Scientist: The target is tubulin-specific chaperone A from Teratosphaeriaceae: MLRPPSSTPRTQGLRPLVHRIVKAKEMAPGKQSKVHALIAKAKARFAAKKRENNLAQQATDLIFVAHSINDQIQKAIVEAQNLVVSARDNPHPTDPPPRDPLFSPPKDAPLAGSERRRLAYNAVVDRYRSVQDNMRVLQERVTSFQEDVKKLKAVHVPAKKMRKVDHDVEALENACGNMDVAMLKLAAEIGEAKRAAT

The starting nanobody is: QVQLVESGGGLVQPGGSLRLSCAASGFTSDDYTMGWYRQAPGKQRELVARFSTYSSNLYADSVKGRFTISGDNAKNTVYLQMNSLKPEDTAVYYCNALELGGGGFFSFKNYWGQGTQVTVSS

A model of the two together, with the target as the first chain:
């Protein structure tokens, strides 16, 4: 029984819960045990709902981070592709004239075209490494999230409420898979850019 | 110091439209992305939309087809065009920026605006 067997009439108005709680405290131990069981069930349901809400927030945040990292990967792909196009369009970039040994170079003197191309390549490699580090941090947090989902499923949450969590887990797995595929493309584009810039 | 300045909130009738803006300043690089979250009274903050320069924008299912995020990289500004507004869109809308790799190789930094109220009511 989910609540004490109360025969309190409805005409007792707006104090029914307080009045029933006081009567339960004065009752035989068997009736107090039923009241405690109802309170324990209510506490368990509240805790499960709170945990579900926390997981929904975590999933949303992780999906957002995954999307943002994927945008970085695509940026690096474009940068690498631009280097390949630049090398095809100007295979022998010109260097600036030799410097006068009597003068310091101006601070804003243009870099040699070959040096500019090499620096641009190094920037793409640096972005690739930064993306790898961001992906490693994300995967640690995804692993922690997946363990929290397992804990929620072990509490026997109603199937309807689990549909939201399952949907968010699938979306996150798809986002992570898309990043893995994009990283393979980026590695290939960096390989082509290396040959073009060096 | 990073600043996010939101504008464009207000009161609108159901079926109406609003356009939110968020201008970012104080970032030392362009390695950040921007988006919108919202929080209705008594509810958790939820993602609304995330702008992407180099791939597809991200939208919450509840706003797909009605809301459009766009960006102006020259102004470090994102916009949220909100059409066909419903009472359930009533919330405080927060601009968010995520700086990837900020502070070295291993940190994500979130920045939040102060929020702008959107109210959809007859």
């Amino acid at each position: 029984m989910l609540r004490p067997p109360s025969s309190t009439p409805r005409t007792q108005g707006l104090r029914p819960l307080v009045h029933r709680i006081v009567k339960a405290k004065e009752m035989a131990p068997g009736k107090q045990s039923k009241v405690h069981a109802l309170i324990a069930k209510a506490k368990a349901r509240f805790a499960a709902k709170k945990r579900e809400n926390n997981l929904a927030q975590q999933a949303t945040d992780l999906i957002f981070v995954a999307h943002s990292i994927n945008d970085q990967i695509q940026k690096a792909i474009v940068e690498a592709q631009n280097l390949v196009v630049s090398a095809r369009d100007n295979p022998h970039p010109t260097d600036p004239p030799p410097r006068d040994p009597l003068f310091s170079p101006p601070k804003d003197a243009p870099l040699a075209g070959s040096e500019r191309r090499r620096l641009a390549y190094n920037a793409v490699v640096d972005r690739y490494r930064s993306v790898q580090d961001n992906m490693r941090v994300l995967q640690e947090r995804v692993t922690s999230f997946q363990e929290d989902v397992k804990k929620l499923k072990a509490v026997h949450v109603p199937a309807k409420k689990m549909r939201k969590v399952d949907h968010d887990v699938e979306a996150l797995e798809n986002a992570c898979g898309n990043m893995d595929v994009a990283m393979l493309k980026l590695a290939a584009e960096i390989g082509e850019a290396k040959r073009a810039a060096t | 110091q990073v600043q996010l300045v939101e504008s464009g909130g207000g009161l609108v009738q159901p079926g109406g439209s609003l356009r939110l803006s968020c201008a970012a300043s104080g970032f030392t690089s362009d390695d950040y992305t921007m988006g919108w979250y919202r929080q209705a009274p008594g509810k958790q903050r939820e993602l609304v939309a995330r702008f992407s320069t180099y791939s597809s924008n991200l939208y919450a299912d509840s706003v797909k087809g009605r809301f459009t995020i766009s960006g102006d990289n020259a102004k470090n500004t994102v916009y949220l065009q909100m059409n066909s507004l419903k009472p359930e869109d009533t919330a405080v809308y927060y601009c968010n920026a995520l700086e990837l790799g900020g502070g070295g190789f291993f940190s994500f930094k979130n920045y939040w605006g102060q929020g702008t109220q959107v109210t959809v009511s007859s």

Colleague: All structures and binding effects here are computed predictions, and none has been measured.

Scientist: What happens with the nanobody's Ser52 to Pro in CDR2, numbering sequentially along each chain?

Colleague: It ranks far worse. Ser52 hydrogen-bonds to the target's Asp71, and with proline no reliable pose emerges. Proline lacks the hydroxyl and restricts the backbone, either of which could upset this loop.

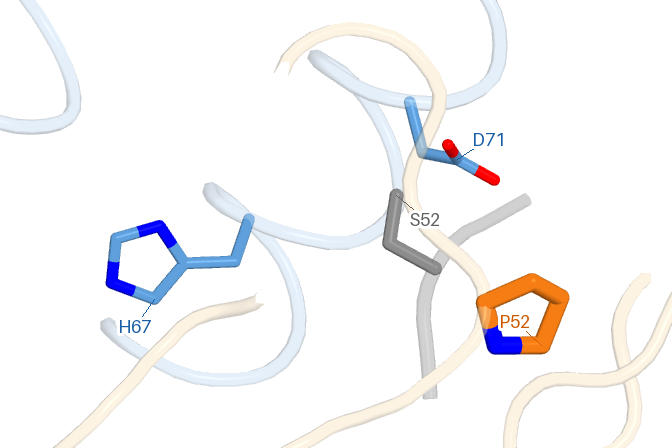
Ser52 to Pro near the target's His67 and Asp71, with the old side chain gray, the new one orange and target residues blue. Only one of the repeated predictions is pictured each time, with dashes for its possible hydrogen bonds; the description keeps to bonds found in a majority of the models.

Scientist: And Leu98 to Phe, in CDR3?

Colleague: Predicted binding is weaker. Leucine rests against the target's Phe64 and Val65, whereas phenylalanine keeps Phe64 but trades Val65 for Ser68. The larger ring may fit this hydrophobic patch less well.

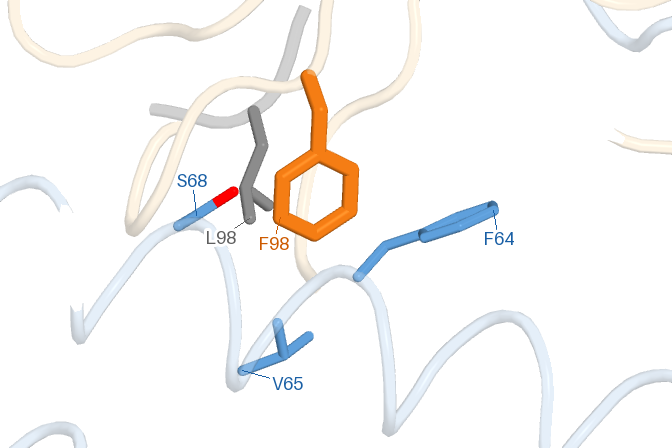
Leu98 to Phe beside the target's Phe64, Val65 and Ser68.

Scientist: What about Phe108 to Ile, further along CDR3?

Colleague: Predicted affinity decreases sharply. The ring lies against the target's Val65, Asn134 and Val137. The isoleucine variant cannot be placed with confidence, so there are no new contacts to explain the loss.

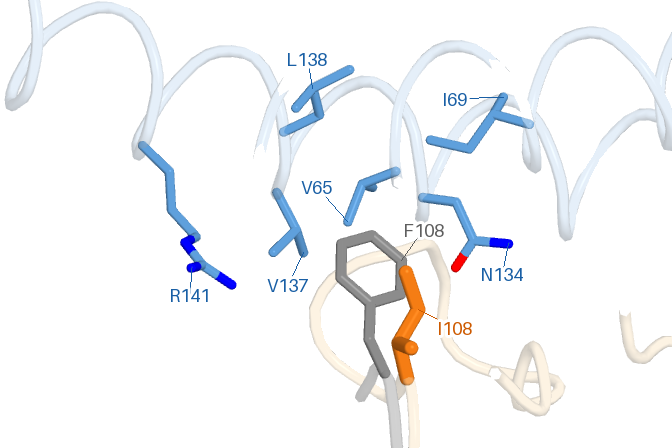
Phe108 to Ile, laid onto the earlier design's pose, with target residues including Val65, Asn134 and Val137.

Scientist: How does Phe51 to Leu in CDR2 fare?

Colleague: It ranks worse, and its pose is uncertain too. Phe51 only grazes the target's His67, so direct contact explains little. The ring may instead support the nanobody's own loop.

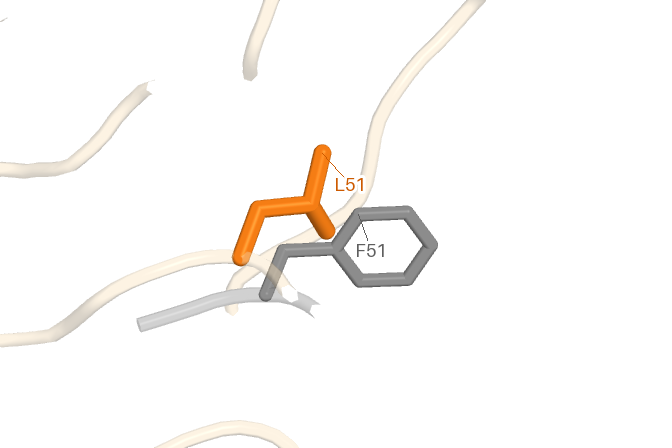
Phe51 to Leu, with no target residue close enough to draw.

Scientist: Staying in CDR2, what of Leu58 to Trp?

Colleague: Predicted binding is stronger, and this design becomes the parent for the next swap. Both side chains lie against the target's His67, but the broad indole plausibly covers that ring better. Nearby, the binder's Arg50 gains a hydrogen bond to the His67 backbone, while its Ser56 loses a backbone bond to that residue.

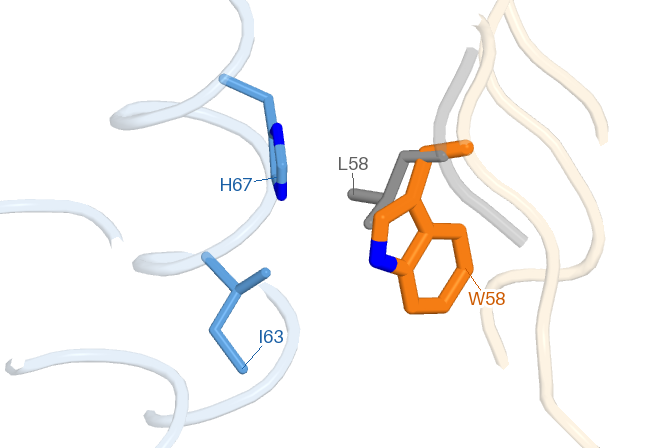
Leu58 to Trp beside the target's Ile63 and His67.

Scientist: What does Phe108 to Arg do in CDR3?

Colleague: It ranks far worse than the parent. Arginine merely brushes the target's Val65, giving up the ring's contacts with Asn134 and Val137. The binder's Leu98 and Leu100 also lose the target's Val65 and Ile69, respectively. New contacts elsewhere, including a salt bridge from binder Asp31 to target Lys75, do not compensate.

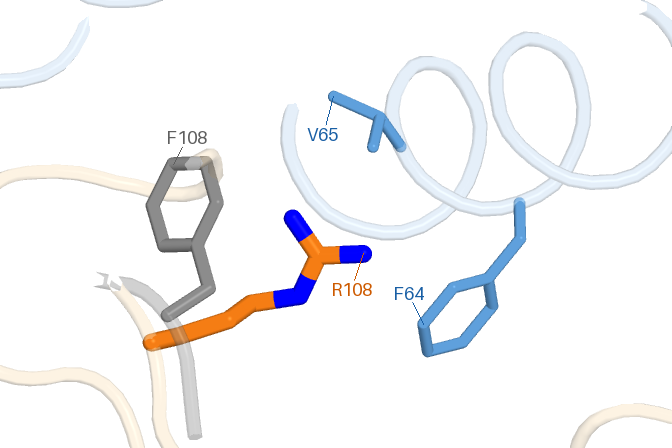
Phe108 to Arg, with the old binder laid onto the new pose, near the target's Phe64 and Val65.

Scientist: And Gly103 to Asn, in the middle of that loop?

Colleague: Predicted affinity is about unchanged, so the parent stays. Glycine just skims the target's Ser130 and Asp133, and asparagine finds no lasting partner, which suggests this position contributes little.

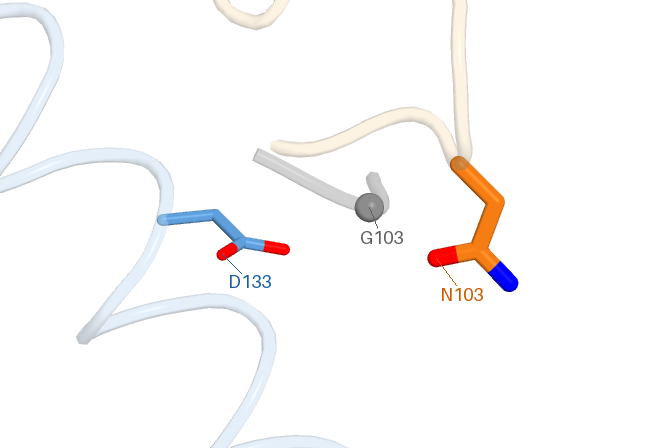
Gly103 to Asn near the target's Asp133.

Scientist: What comes of Leu98 to Gly in CDR3?

Colleague: Predicted affinity decreases. Removing the side chain removes its packing against the target's Phe64 and Val65. The binder's Tyr37 also loses Phe64 and its Phe108 loses Val65, so leucine may help organize a hydrophobic cluster.

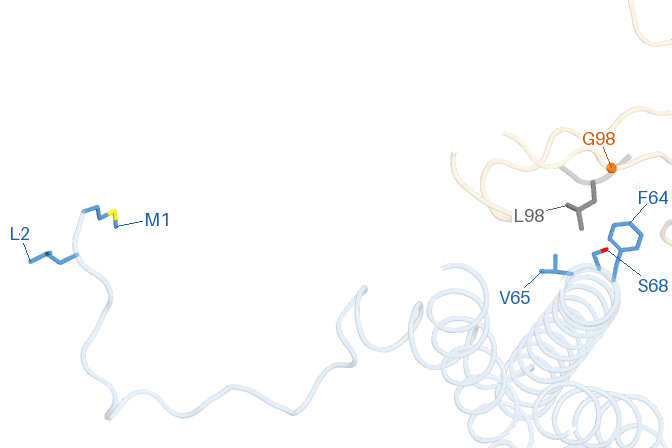
Leu98 to Gly with target residues including Phe64, Val65 and Ser68.

Scientist: How about Asn110 to Arg, near the end of CDR3?

Colleague: That ranks better and is carried forward. Asparagine has no consistent target contact, whereas arginine hydrogen-bonds to the backbone of the target's Asp61 and lies along Asp61 and Phe64. Its reach probably helps, and a positive charge suits an acidic neighbor, though no salt bridge appears at this step. The binder's Arg50 loses its bond to the target's His67 backbone.

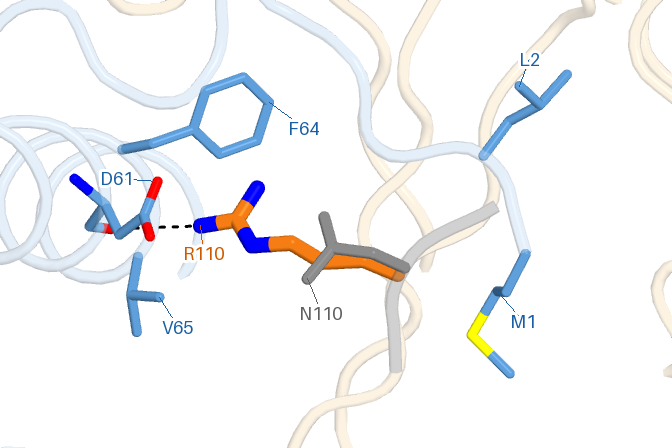
Asn110 to Arg with target residues including Asp61, Phe64 and Val65.

Scientist: What follows from Tyr54 to Val in CDR2?

Colleague: The ranking hardly moves, and tyrosine stays. Valine still touches the target's Asp71 and Lys75, but lacks tyrosine's Gln74 contact and backbone hydrogen bond to Asp71. The binder's Arg50 gains a salt bridge to Asp71 as its Asp30 loses one to Lys75, so the changes may cancel.

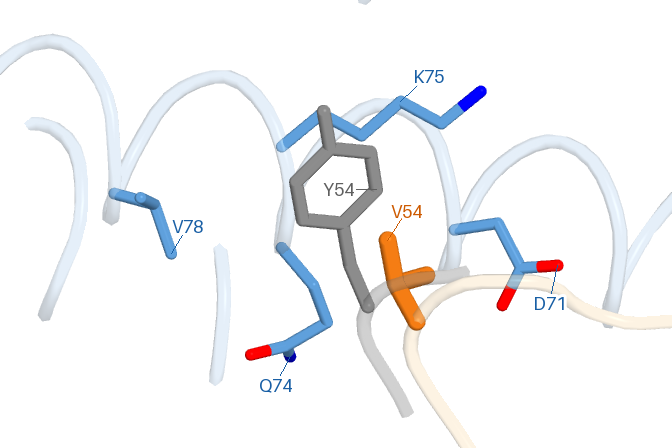
Tyr54 to Val beside the target's Asp71, Gln74, Lys75 and Val78.

Scientist: And Leu98 to Asp, back in CDR3?

Colleague: Predicted binding is much weaker. Aspartate retains the target's Phe64 but not Val65, and the binder's Leu100 and Phe108 lose hydrophobic contacts as well. Burying a charge in this nonpolar patch is probably costly.

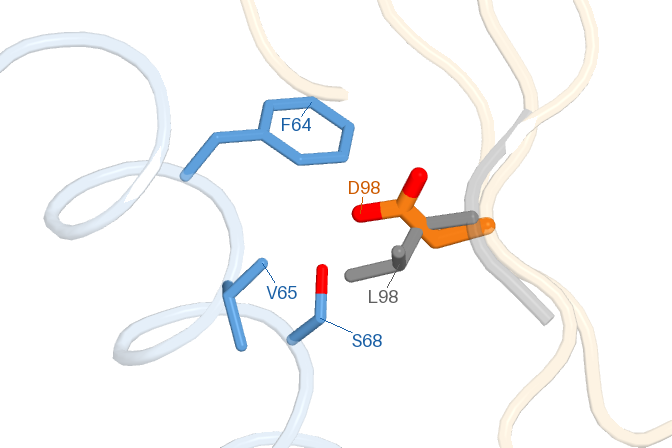
Leu98 to Asp beside the target's Phe64, Val65 and Ser68.

Scientist: What about Phe108 to Ser, in the same loop?

Colleague: It ranks about level with the parent, which keeps phenylalanine. Here the ring touches the target's Val65, Ile69, Asn134, Val137, Leu138 and Arg141, while serine holds none of them, so the contacts don't explain the result. Isoleucine and arginine come from earlier parents, which complicates comparison, but we cannot call the ring essential.

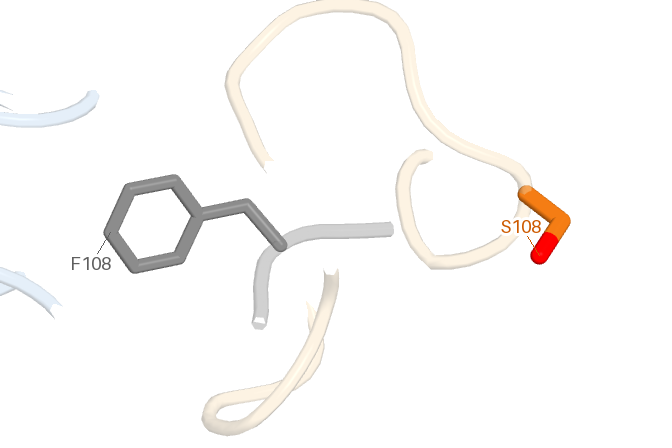
Phe108 to Ser, with the old binder laid onto the new pose and no target residue close enough to draw.

Scientist: How does Leu98 to Ile in CDR3 compare?

Colleague: It ranks worse. Isoleucine meets the target's Phe64 and Val65 just as leucine does, although the binder's Phe108 loses the target's Arg141. The contacts say little here, but branching closer to the backbone may alter the fit.

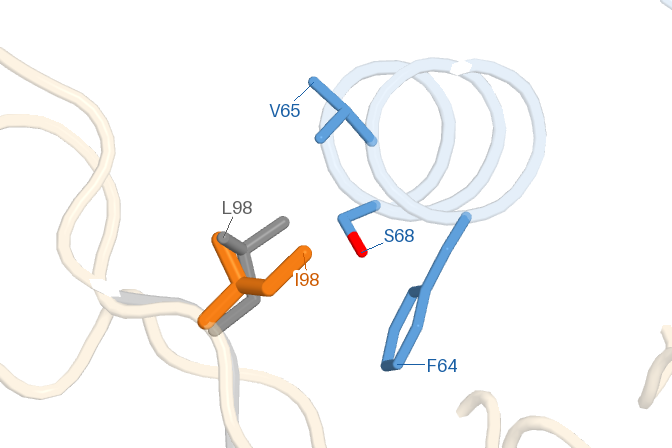
Leu98 to Ile beside the target's Phe64, Val65 and Ser68.

Scientist: And nearby, Leu100 to Asn?

Colleague: Weaker binding is predicted. Leucine spans the target's Ser68, Ile69 and Gln72, while asparagine keeps only Gln72. The binder's Phe108 also slips off the target's Val137, Leu138 and Arg141. A polar amide is probably a poor partner for Ile69.

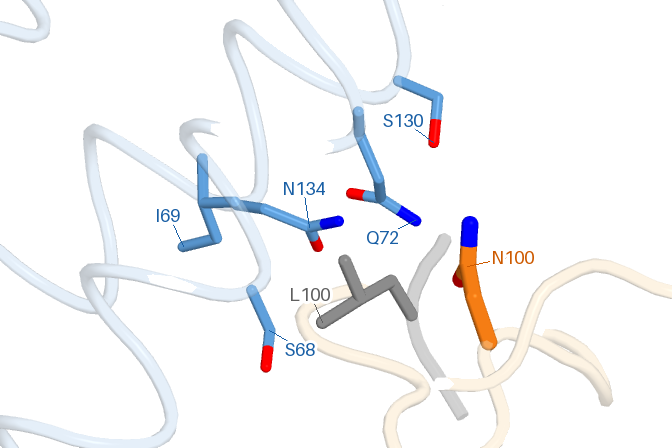
Leu100 to Asn with target residues including Ser68, Ile69 and Gln72.

Scientist: What does Arg50 to Gln do in CDR2?

Colleague: Predicted affinity increases, making this the new parent. Glutamine preserves arginine's packing against the target's Phe64 and His67, and adds hydrogen bonds to His67, Ser68 and the Phe64 backbone. A shorter amide that both donates and accepts seems well matched to this stretch of helix. The target's Asp71 also loses its bond to the binder's Ser52 and gains one to the backbone of binder Thr53.

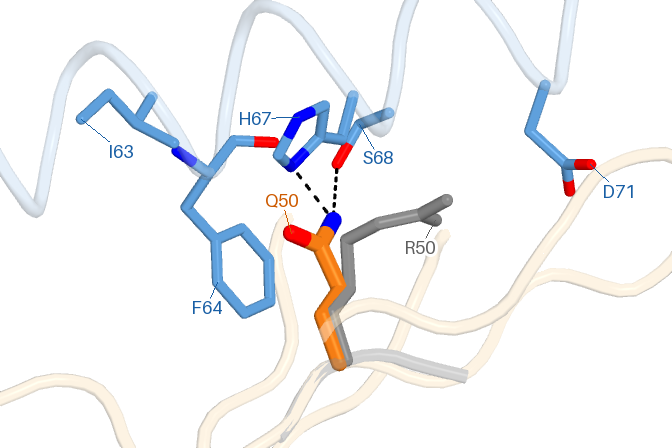
Arg50 to Gln with target residues including Phe64, His67 and Ser68.

Scientist: What of Ser55 to Thr, also in CDR2?

Colleague: Predicted binding is much the same, so serine remains. Both residues make backbone and side-chain hydrogen bonds to the target's Asp71. Threonine also reaches the target's Gln74, with no evident benefit.

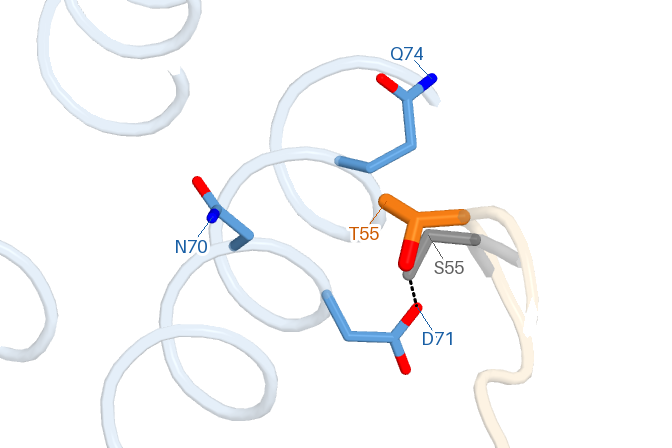
Ser55 to Thr beside the target's Asn70, Asp71 and Gln74.

Scientist: And Gly35 to Ser, in CDR1?

Colleague: That swap ranks worse. Glycine scarcely reaches the target's Phe64, while serine presses against it, and the binder's Arg110 gains a salt bridge to the target's Asp61. These added contacts don't explain the decline, though a hydroxyl may be awkward beside the ring.

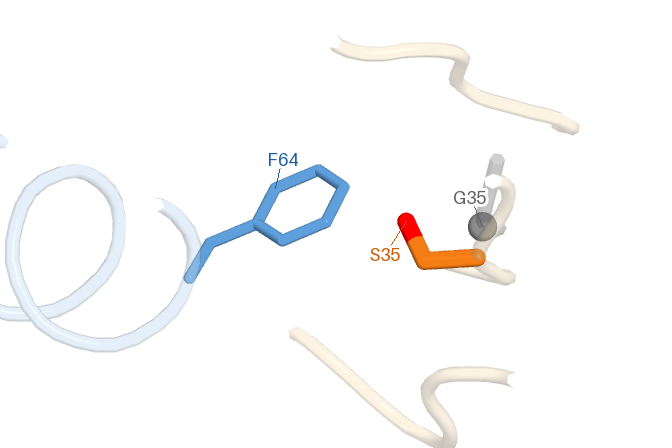
Gly35 to Ser beside the target's Phe64.

Scientist: Which design is best overall?

Colleague: The one combining Leu58 to Trp, Asn110 to Arg and Arg50 to Gln. It ranks far better than the start and has a confidently predicted interface: QVQLVESGGGLVQPGGSLRLSCAASGFTSDDYTMGWYRQAPGKQRELVAQFSTYSSNWYADSVKGRFTISGDNAKNTVYLQMNSLKPEDTAVYYCNALELGGGGFFSFKRYWGQGTQVTVSS

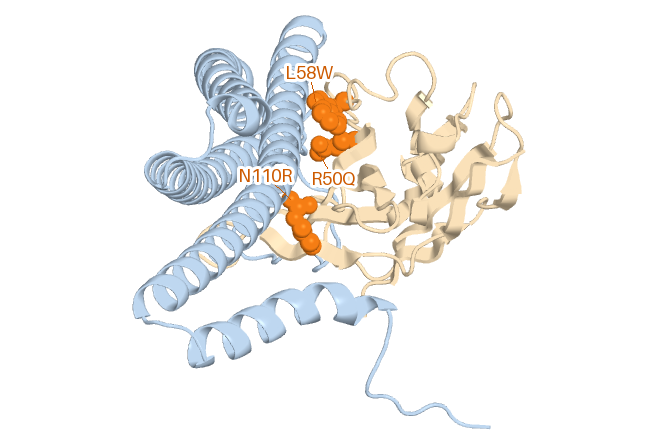
The final complex, with the target pale blue, the binder pale orange and side chains that differ from the start as orange spheres.

Scientist: So what does this target want from a binder?

Colleague: The predictions favor a binder that follows the target's helix from Asp61 to Lys75. At the center, they favor leucines at binder positions 98 and 100, covering the target's Phe64, Val65 and Ile69. Around these, they prefer a neutral amide at 50 for the target's His67 and Ser68, a broad aromatic at 58 against His67, and a long basic side chain at 110 reaching Asp61. The CDR2 backbone bonds to the target's Asp71, while the binder's Asp30 and Asp31 pair with the target's Lys75 and Arg127.

On the binder, the swaps at 54, 55 and 103 make little difference. Phe108 makes broad contact, yet serine is tolerated there while isoleucine and arginine fare badly. The predictions also disfavor proline at 52, leucine at 51, serine at 35, asparagine at 100 and every tested replacement for Leu98, especially a negative charge.